Tuning a nanobody against a bacterial prolyl isomerase

The target, a bacterial peptidyl-prolyl cis-trans isomerase: MSAKADGERFLAENAKQEGVQVTPSGLQYTVIQEGNGPKPSASDVVEVHYHGTFINNKTFDSSYNRGQPASFPLNDVIPGWTEGLQLMSVGSIYKFFIPPHLAYGERGVPGAIPPDSVLIFEVELLAIK

The starting nanobody: QVQLQESGGGLVQAGGSLRLSCAASGSISGIFLEGWYRQAPGKQRELVAAIAFFGSISYANSVKGRFTISRDNAANTVYLQMNSLKPEDTAVYYCNVILDVVLRRLRDYWGQGTQVTVSS

The predicted pose of the binder on its target:
Amino acid sequence: MSAKADGERFLAENAKQEGVQVTPSGLQYTVIQEGNGPKPSASDVVEVHYHGTFINNKTFDSSYNRGQPASFPLNDVIPGWTEGLQLMSVGSIYKFFIPPHLAYGERGVPGAIPPDSVLIFEVELLAIK
Amino acid sequence: QVQLQESGGGLVQAGGSLRLSCAASGSISGIFLEGWYRQAPGKQRELVAAIAFFGSISYANSVKGRFTISRDNAANTVYLQMNSLKPEDTAVYYCNVILDVVLRRLRDYWGQGTQVTVSS
Repeated sequence: MSAKADGERFLAENAKQEGVQVTPSGLQYTVIQEGNGPKPSASDVVEVHYHGTFINNKTFDSSYNRGQPASFPLNDVIPGWTEGLQLMSVGSIYKFFIPPHLAYGERGVPGAIPPDSVLIFEVELLAIK
Repeated sequence: QVQLQESGGGLVQAGGSLRLSCAASGSISGIFLEGWYRQAPGKQRELVAAIAFFGSISYANSVKGRFTISRDNAANTVYLQMNSLKPEDTAVYYCNVILDVVLRRLRDYWGQGTQVTVSS
């Protein structure tokens, strides 16, 4: 059973679900909550809460469980985040379904993220720094 | 900047045990994955065991059932308990941490290594 095939199947089915948007890059997302603040650009540092899972709902990371928000330069993160967070206004919560080519691809992260993993992130955009 | 301090290596007879420690300090918020790699002379560095921040654990097949990785969150220290040691476990063992899983280029840090030698 191939993680690549499972992920491709997941994304194909997810794209049909109510509320799911698909961008030209293949990034998929839904809006959980829309904020009314500014949108970041790629050169900004963003402050977020996030919750990351695989397609089987197993958690691989979460800032909520770490007990503090995280900040990242938006041009240093995986491409799915760089694109996705620019869609968000401050105060928004989006759910992203990120194909492997917008994340860690065939390489993965040894010991943690298998090759060809689809990554699912629920992201709350708290601030632009 | 993350500093990693390894300890616990040494010489041990086959069948014996050692416990490796890796204490992390510095800018350690965001540690996503911690683990142990080993490298024997003339071989590639290989993953031995890893523990994710959320507790998922992985082992190389060659050490399953003999090695146990664990974490003391209060001390920011990761341990590798190595039991039933074999001569093929002889290698330099390196502690490794990976920060910030969302980064395009993973920010990883390595200890200087600690020698484990298992004599027959």

The site centred on the target's aromatic pocket of F72, W81 and F121, which held V102 from the binder's CDR3 loop. CDR1 and CDR2 covered a patch around target F60, with CDR1 also reaching the G111–I113 loop. All structures and binding outcomes here came from a model, and none was measured. Mutations are always in the binder, and numbering runs sequentially along each chain rather than following an antibody scheme.

1. F54V in CDR2 and V101G in CDR3 made predicted binding much stronger, and both were kept. V54 held most of the phenylalanine's contacts around target F60. G101 gave up packing against target F60 and D61 but retained its backbone hydrogen bond to Y104, while binder V102 newly reached target Y50. Less bulk may have let the loops settle better, though neither mutation was tested alone.

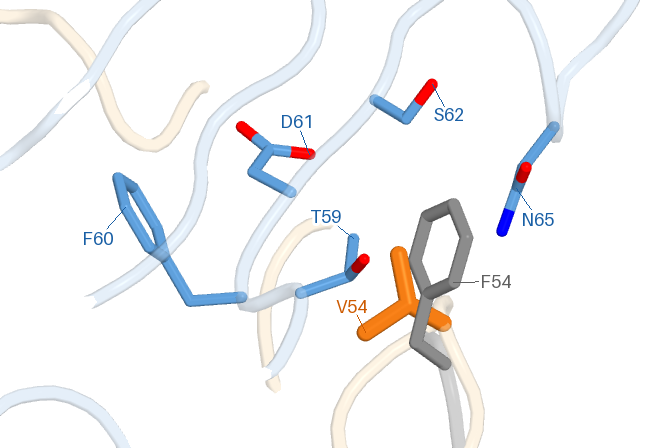
F54V beside target T59, F60, D61, S62 and N65, with the old side chain gray, the new one orange and target residues blue. Dashes in these pictures mark polar contacts in a single prediction; the text follows the consensus of the predictions, so the two can differ.

2. S29R and F32H, both in CDR1, left the nanobody far less likely to bind, by the model. Binder S29 had only grazed target Q68, whereas F32 had nestled against target F60, D61, A112 and I113. Polar histidine may suit that largely greasy patch poorly, but the variant could not be placed reliably.

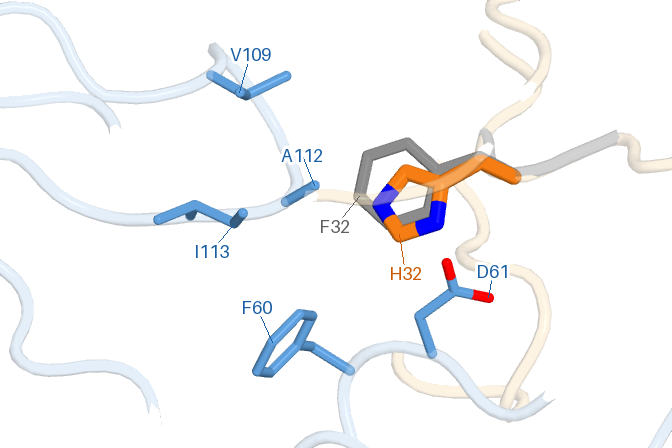
F32H overlaid on the earlier pose, with target F60, D61, A112 and I113.

3. G30Q in CDR1 and L106S in CDR3 were predicted to impair binding. Position 30 still only brushed target R66, while serine lost the leucine's packing against target Y104 and V109. That missing hydrophobic contact was the likelier cause.

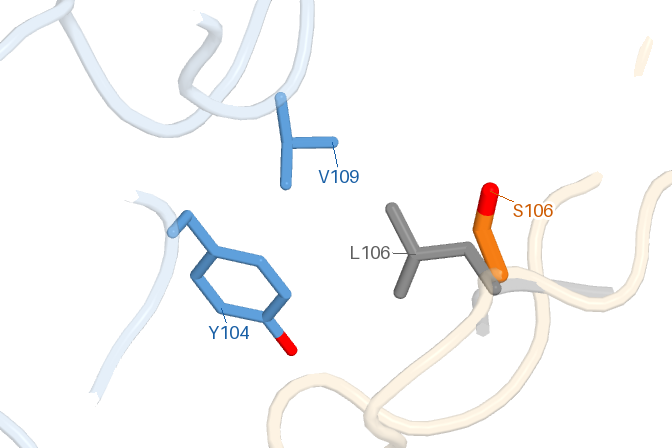
L106S beside target Y104 and V109.

4. With F32L, L33V, V54L and L103M, spread across the three loops, predicted binding was much weaker. M103 reached the target's aromatic pocket, but the smaller CDR1 side chains only skimmed the surface, and L54 packed against target F60 alone. Binder I31 and F53 also lost their hold on target R66. These losses apparently outweighed the new contacts.

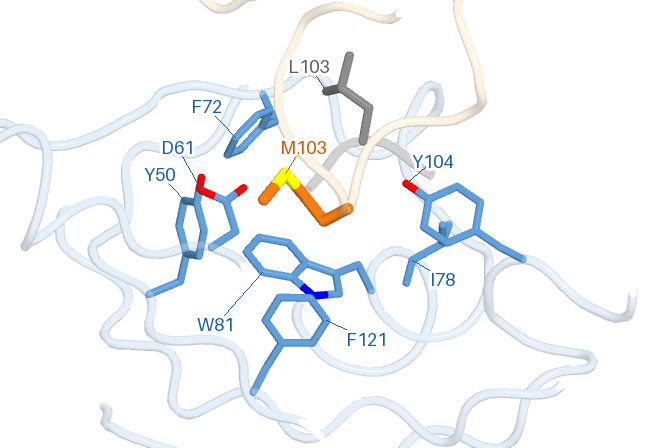
L103M with the old binder overlaid on the new pose, near target Y50, F72, I78 and W81.

5. The CDR2 mutations F53Y and S58Q weakened predicted binding. Tyrosine lay against target N65 and R66 as phenylalanine had. The longer glutamine lost the serine's hydrogen bond to the backbone of target G111, a possible contributor.

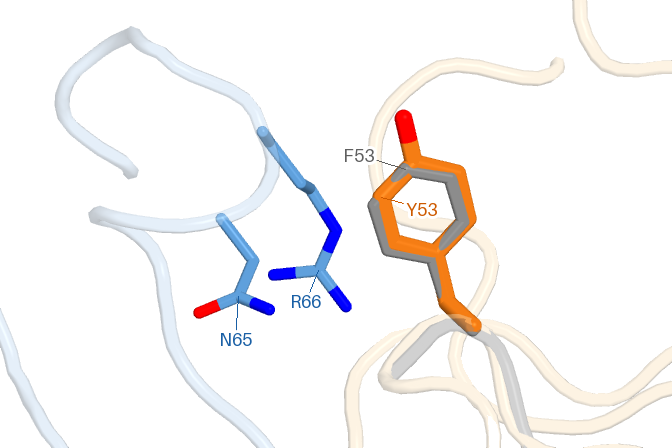
F53Y beside target N65 and R66.

6. F32T in CDR1 and S56H in CDR2 were predicted to impair binding severely, and no trustworthy structure emerged. Binder S56 had made only glancing contact with target K58, so suspicion fell on threonine, probably too small to replace a ring spanning target F60 and I113.

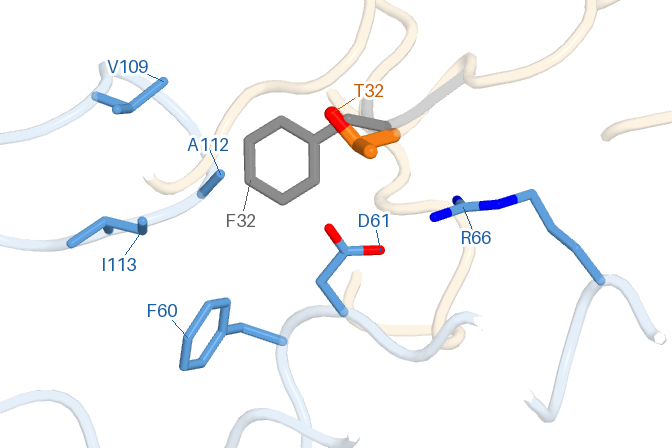
F32T overlaid on the earlier pose, with target F60, D61, A112 and I113.

7. I98F and R104K in CDR3 made binding less likely, by the model. F98 found no lasting partner. K104 kept the backbone pairing with target D76 but lost the arginine's hydrogen bonds to target V77 and T82, perhaps because a single amine cannot bridge sites as a broad guanidinium group can.

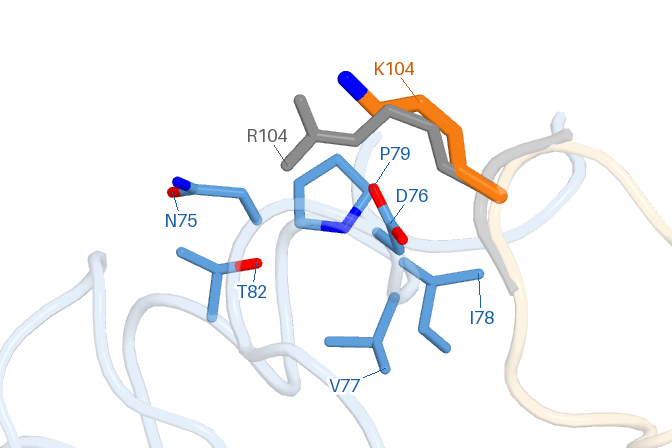
R104K beside target D76, V77, I78 and T82.

8. After G101R and R104L in CDR3, predicted binding was far weaker. The model could not settle on a complex, so any explanation is tentative. Arginine may have crowded the glycine's spot beside target Y104, and a leucine side chain could not supply hydrogen bonds to target V77 and T82.

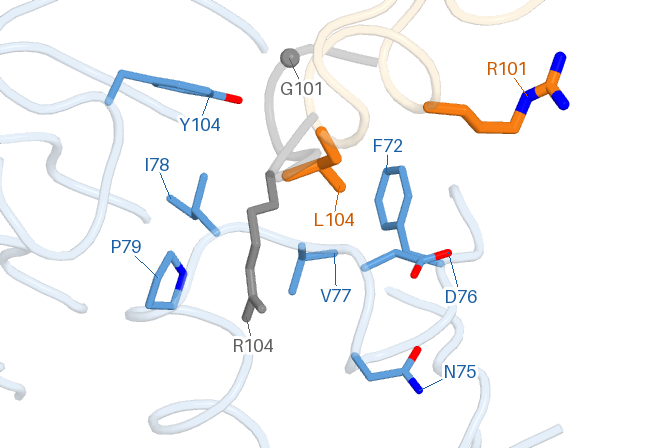
R104L and G101R overlaid on the earlier pose, with target F72, D76, V77 and Y104.

9. A52L in CDR2 and L103R in CDR3 were predicted to improve binding and joined the best design so far. L52 reached target F60 and A112, where alanine had made no stable contact. R103 formed a salt bridge with target D76, lay against F72 and kept the backbone bond to Y104. Each matched its surroundings, one greasy and one acidic, so either could have helped.

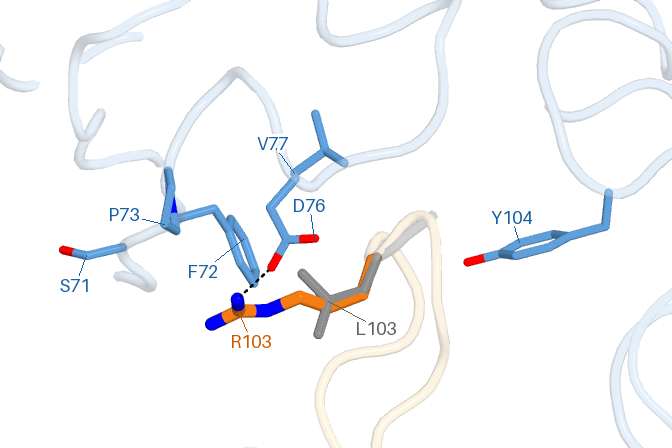
L103R beside target F72, D76 and Y104.

10. F32P in CDR1 and R103P in CDR3 made the design much less likely to bind, by the model, with no dependable placement on the target. The mutations removed the ring against target F60 and the charge facing target D76. Proline also restricts the backbone and lacks an amide hydrogen, which may have disrupted both loops.

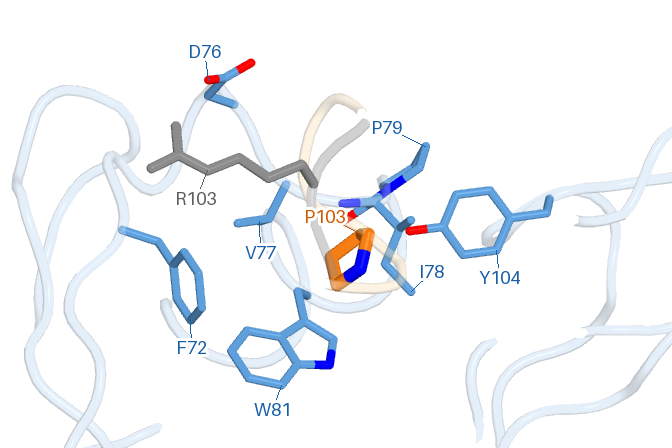
R103P overlaid on the earlier pose, with target F72, D76 and Y104.

11. F53Y and S58D in CDR2 left predicted binding about the same and were not kept. Tyrosine again preserved the contacts with target N65 and R66, and position 58 again lost its bond to target G111. That bond therefore seemed dispensable here, and its loss may not fully explain trial 5.

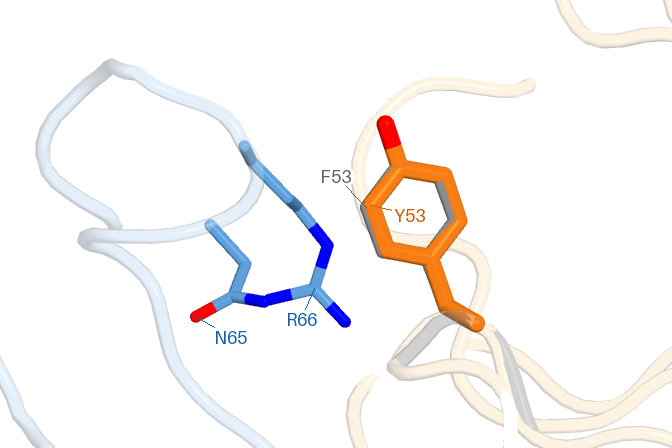
F53Y near target N65 and R66.

12. D100M and R104K in CDR3 sharply weakened predicted binding. The binder shifted: M100 lay against target Y104 and V109 where aspartate had met F72, and binder F32 came away from target F60 and D61. Lysine again lacked the hydrogen bonds to target V77 and T82, though the trial could not separate the two mutations.

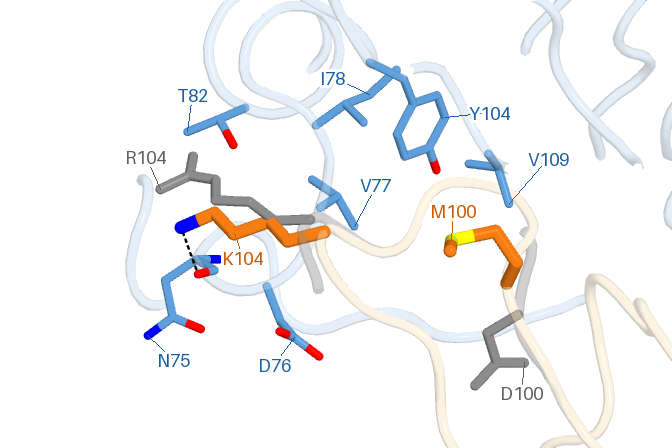
R104K and D100M with target D76, V77, T82, Y104 and V109.

13. S29Y in CDR1, F53R and S56G in CDR2, and D108T in CDR3 gave stronger predicted binding, and all were carried forward. Their own contacts did not explain it: Y29 and R53 touched the target only lightly, and G56 and T108 had no consistent partner. The benefit may have been indirect, as binder G101 and V102 gained backbone hydrogen bonds to target D61 and Y104 respectively, although binder I31 lost its bond to target R66.

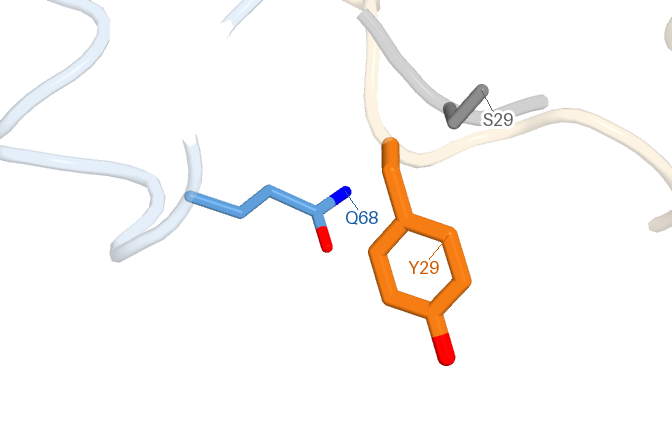
S29Y beside target Q68.

14. Y29S and E34M in CDR1 made little difference to predicted binding, so the best design so far stood. The restored serine formed a backbone hydrogen bond to target Q68, while position 34 stayed off the interface. This suggested that tyrosine was not essential to the previous gain.

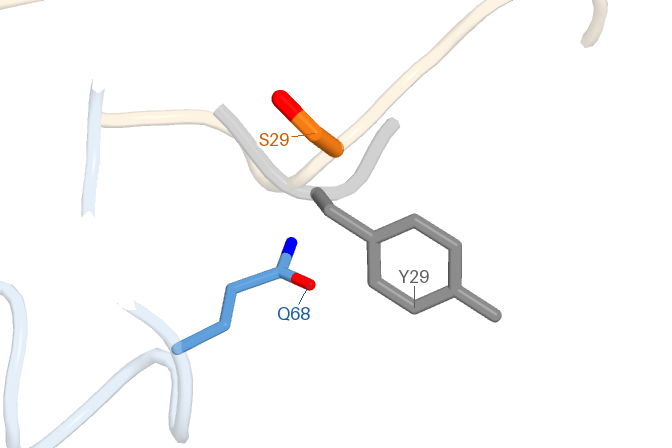
Y29S beside target Q68.

15. Y29L, V54A, S58H and V102L, spanning all three loops, were predicted to impair binding. L102 still occupied the aromatic pocket but lost the backbone bond to target Y104. A54 no longer reached target D61 or N65, and H58 traded the hydrogen bond to target G111 for packing. Any of these could have contributed.

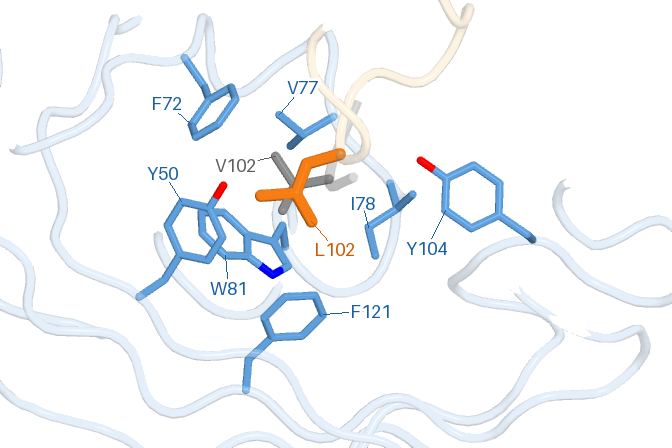
V102L among target Y50, F72, I78, W81, Y104 and F121.

16. With F32K in CDR1 and V102Y in CDR3, binding was far less likely, by the model, which offered no credible complex. Lysine would bring a charge to the mostly nonpolar patch at target F60, and tyrosine was probably too bulky for the pocket that had held valine.

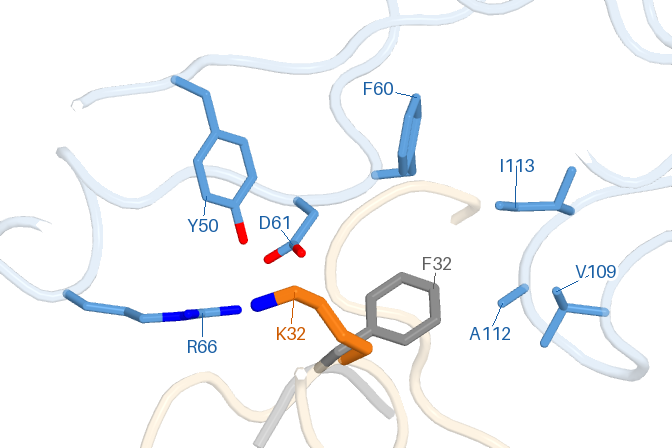
F32K overlaid on the earlier pose, with target F60, D61, A112 and I113.

The best design overall came from trial 13 and was predicted to bind far better than the start, with a confidently modelled interface. It carried S29Y, A52L, F53R, F54V, S56G, V101G, L103R and D108T.

Its sequence: QVQLQESGGGLVQAGGSLRLSCAASGSIYGIFLEGWYRQAPGKQRELVAAILRVGGISYANSVKGRFTISRDNAANTVYLQMNSLKPEDTAVYYCNVILDGVRRRLRTYWGQGTQVTVSS

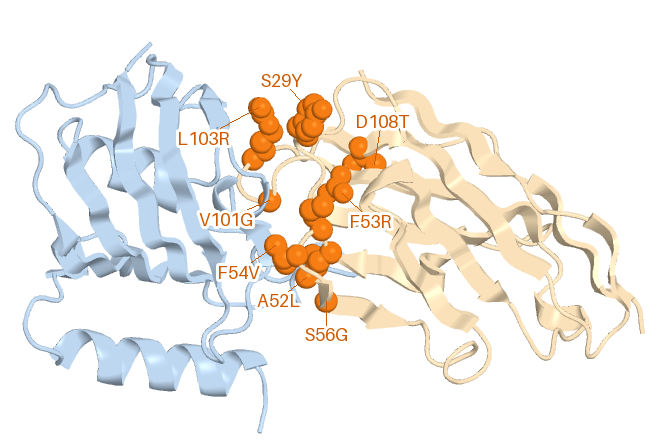
The final complex, with the target pale blue, the binder pale orange and side chains that differ from the start as orange spheres.

For this target, the predictions favored a CDR3 with glycine at 101, a compact valine at 102 in the aromatic pocket, and backbone hydrogen bonds to target D61, D76, I78 and Y104. Arginine suited binder position 103, opposite target D76, and position 104, bridging target V77 and T82. Binder D100 paired with target R66 in the final model, and binder L106 covered target Y104 and V109.

Around target F60 and A112, they favored hydrophobic binder residues: an aromatic F32, supported by L33, L52 and V54. Binder positions 29 and 53 looked more tolerant. The changes to avoid were replacing F32 or R104, enlarging V102, trimming L106 to serine and putting proline in the contact loops. Every variant with one of these had weaker predicted binding, though each also carried other mutations.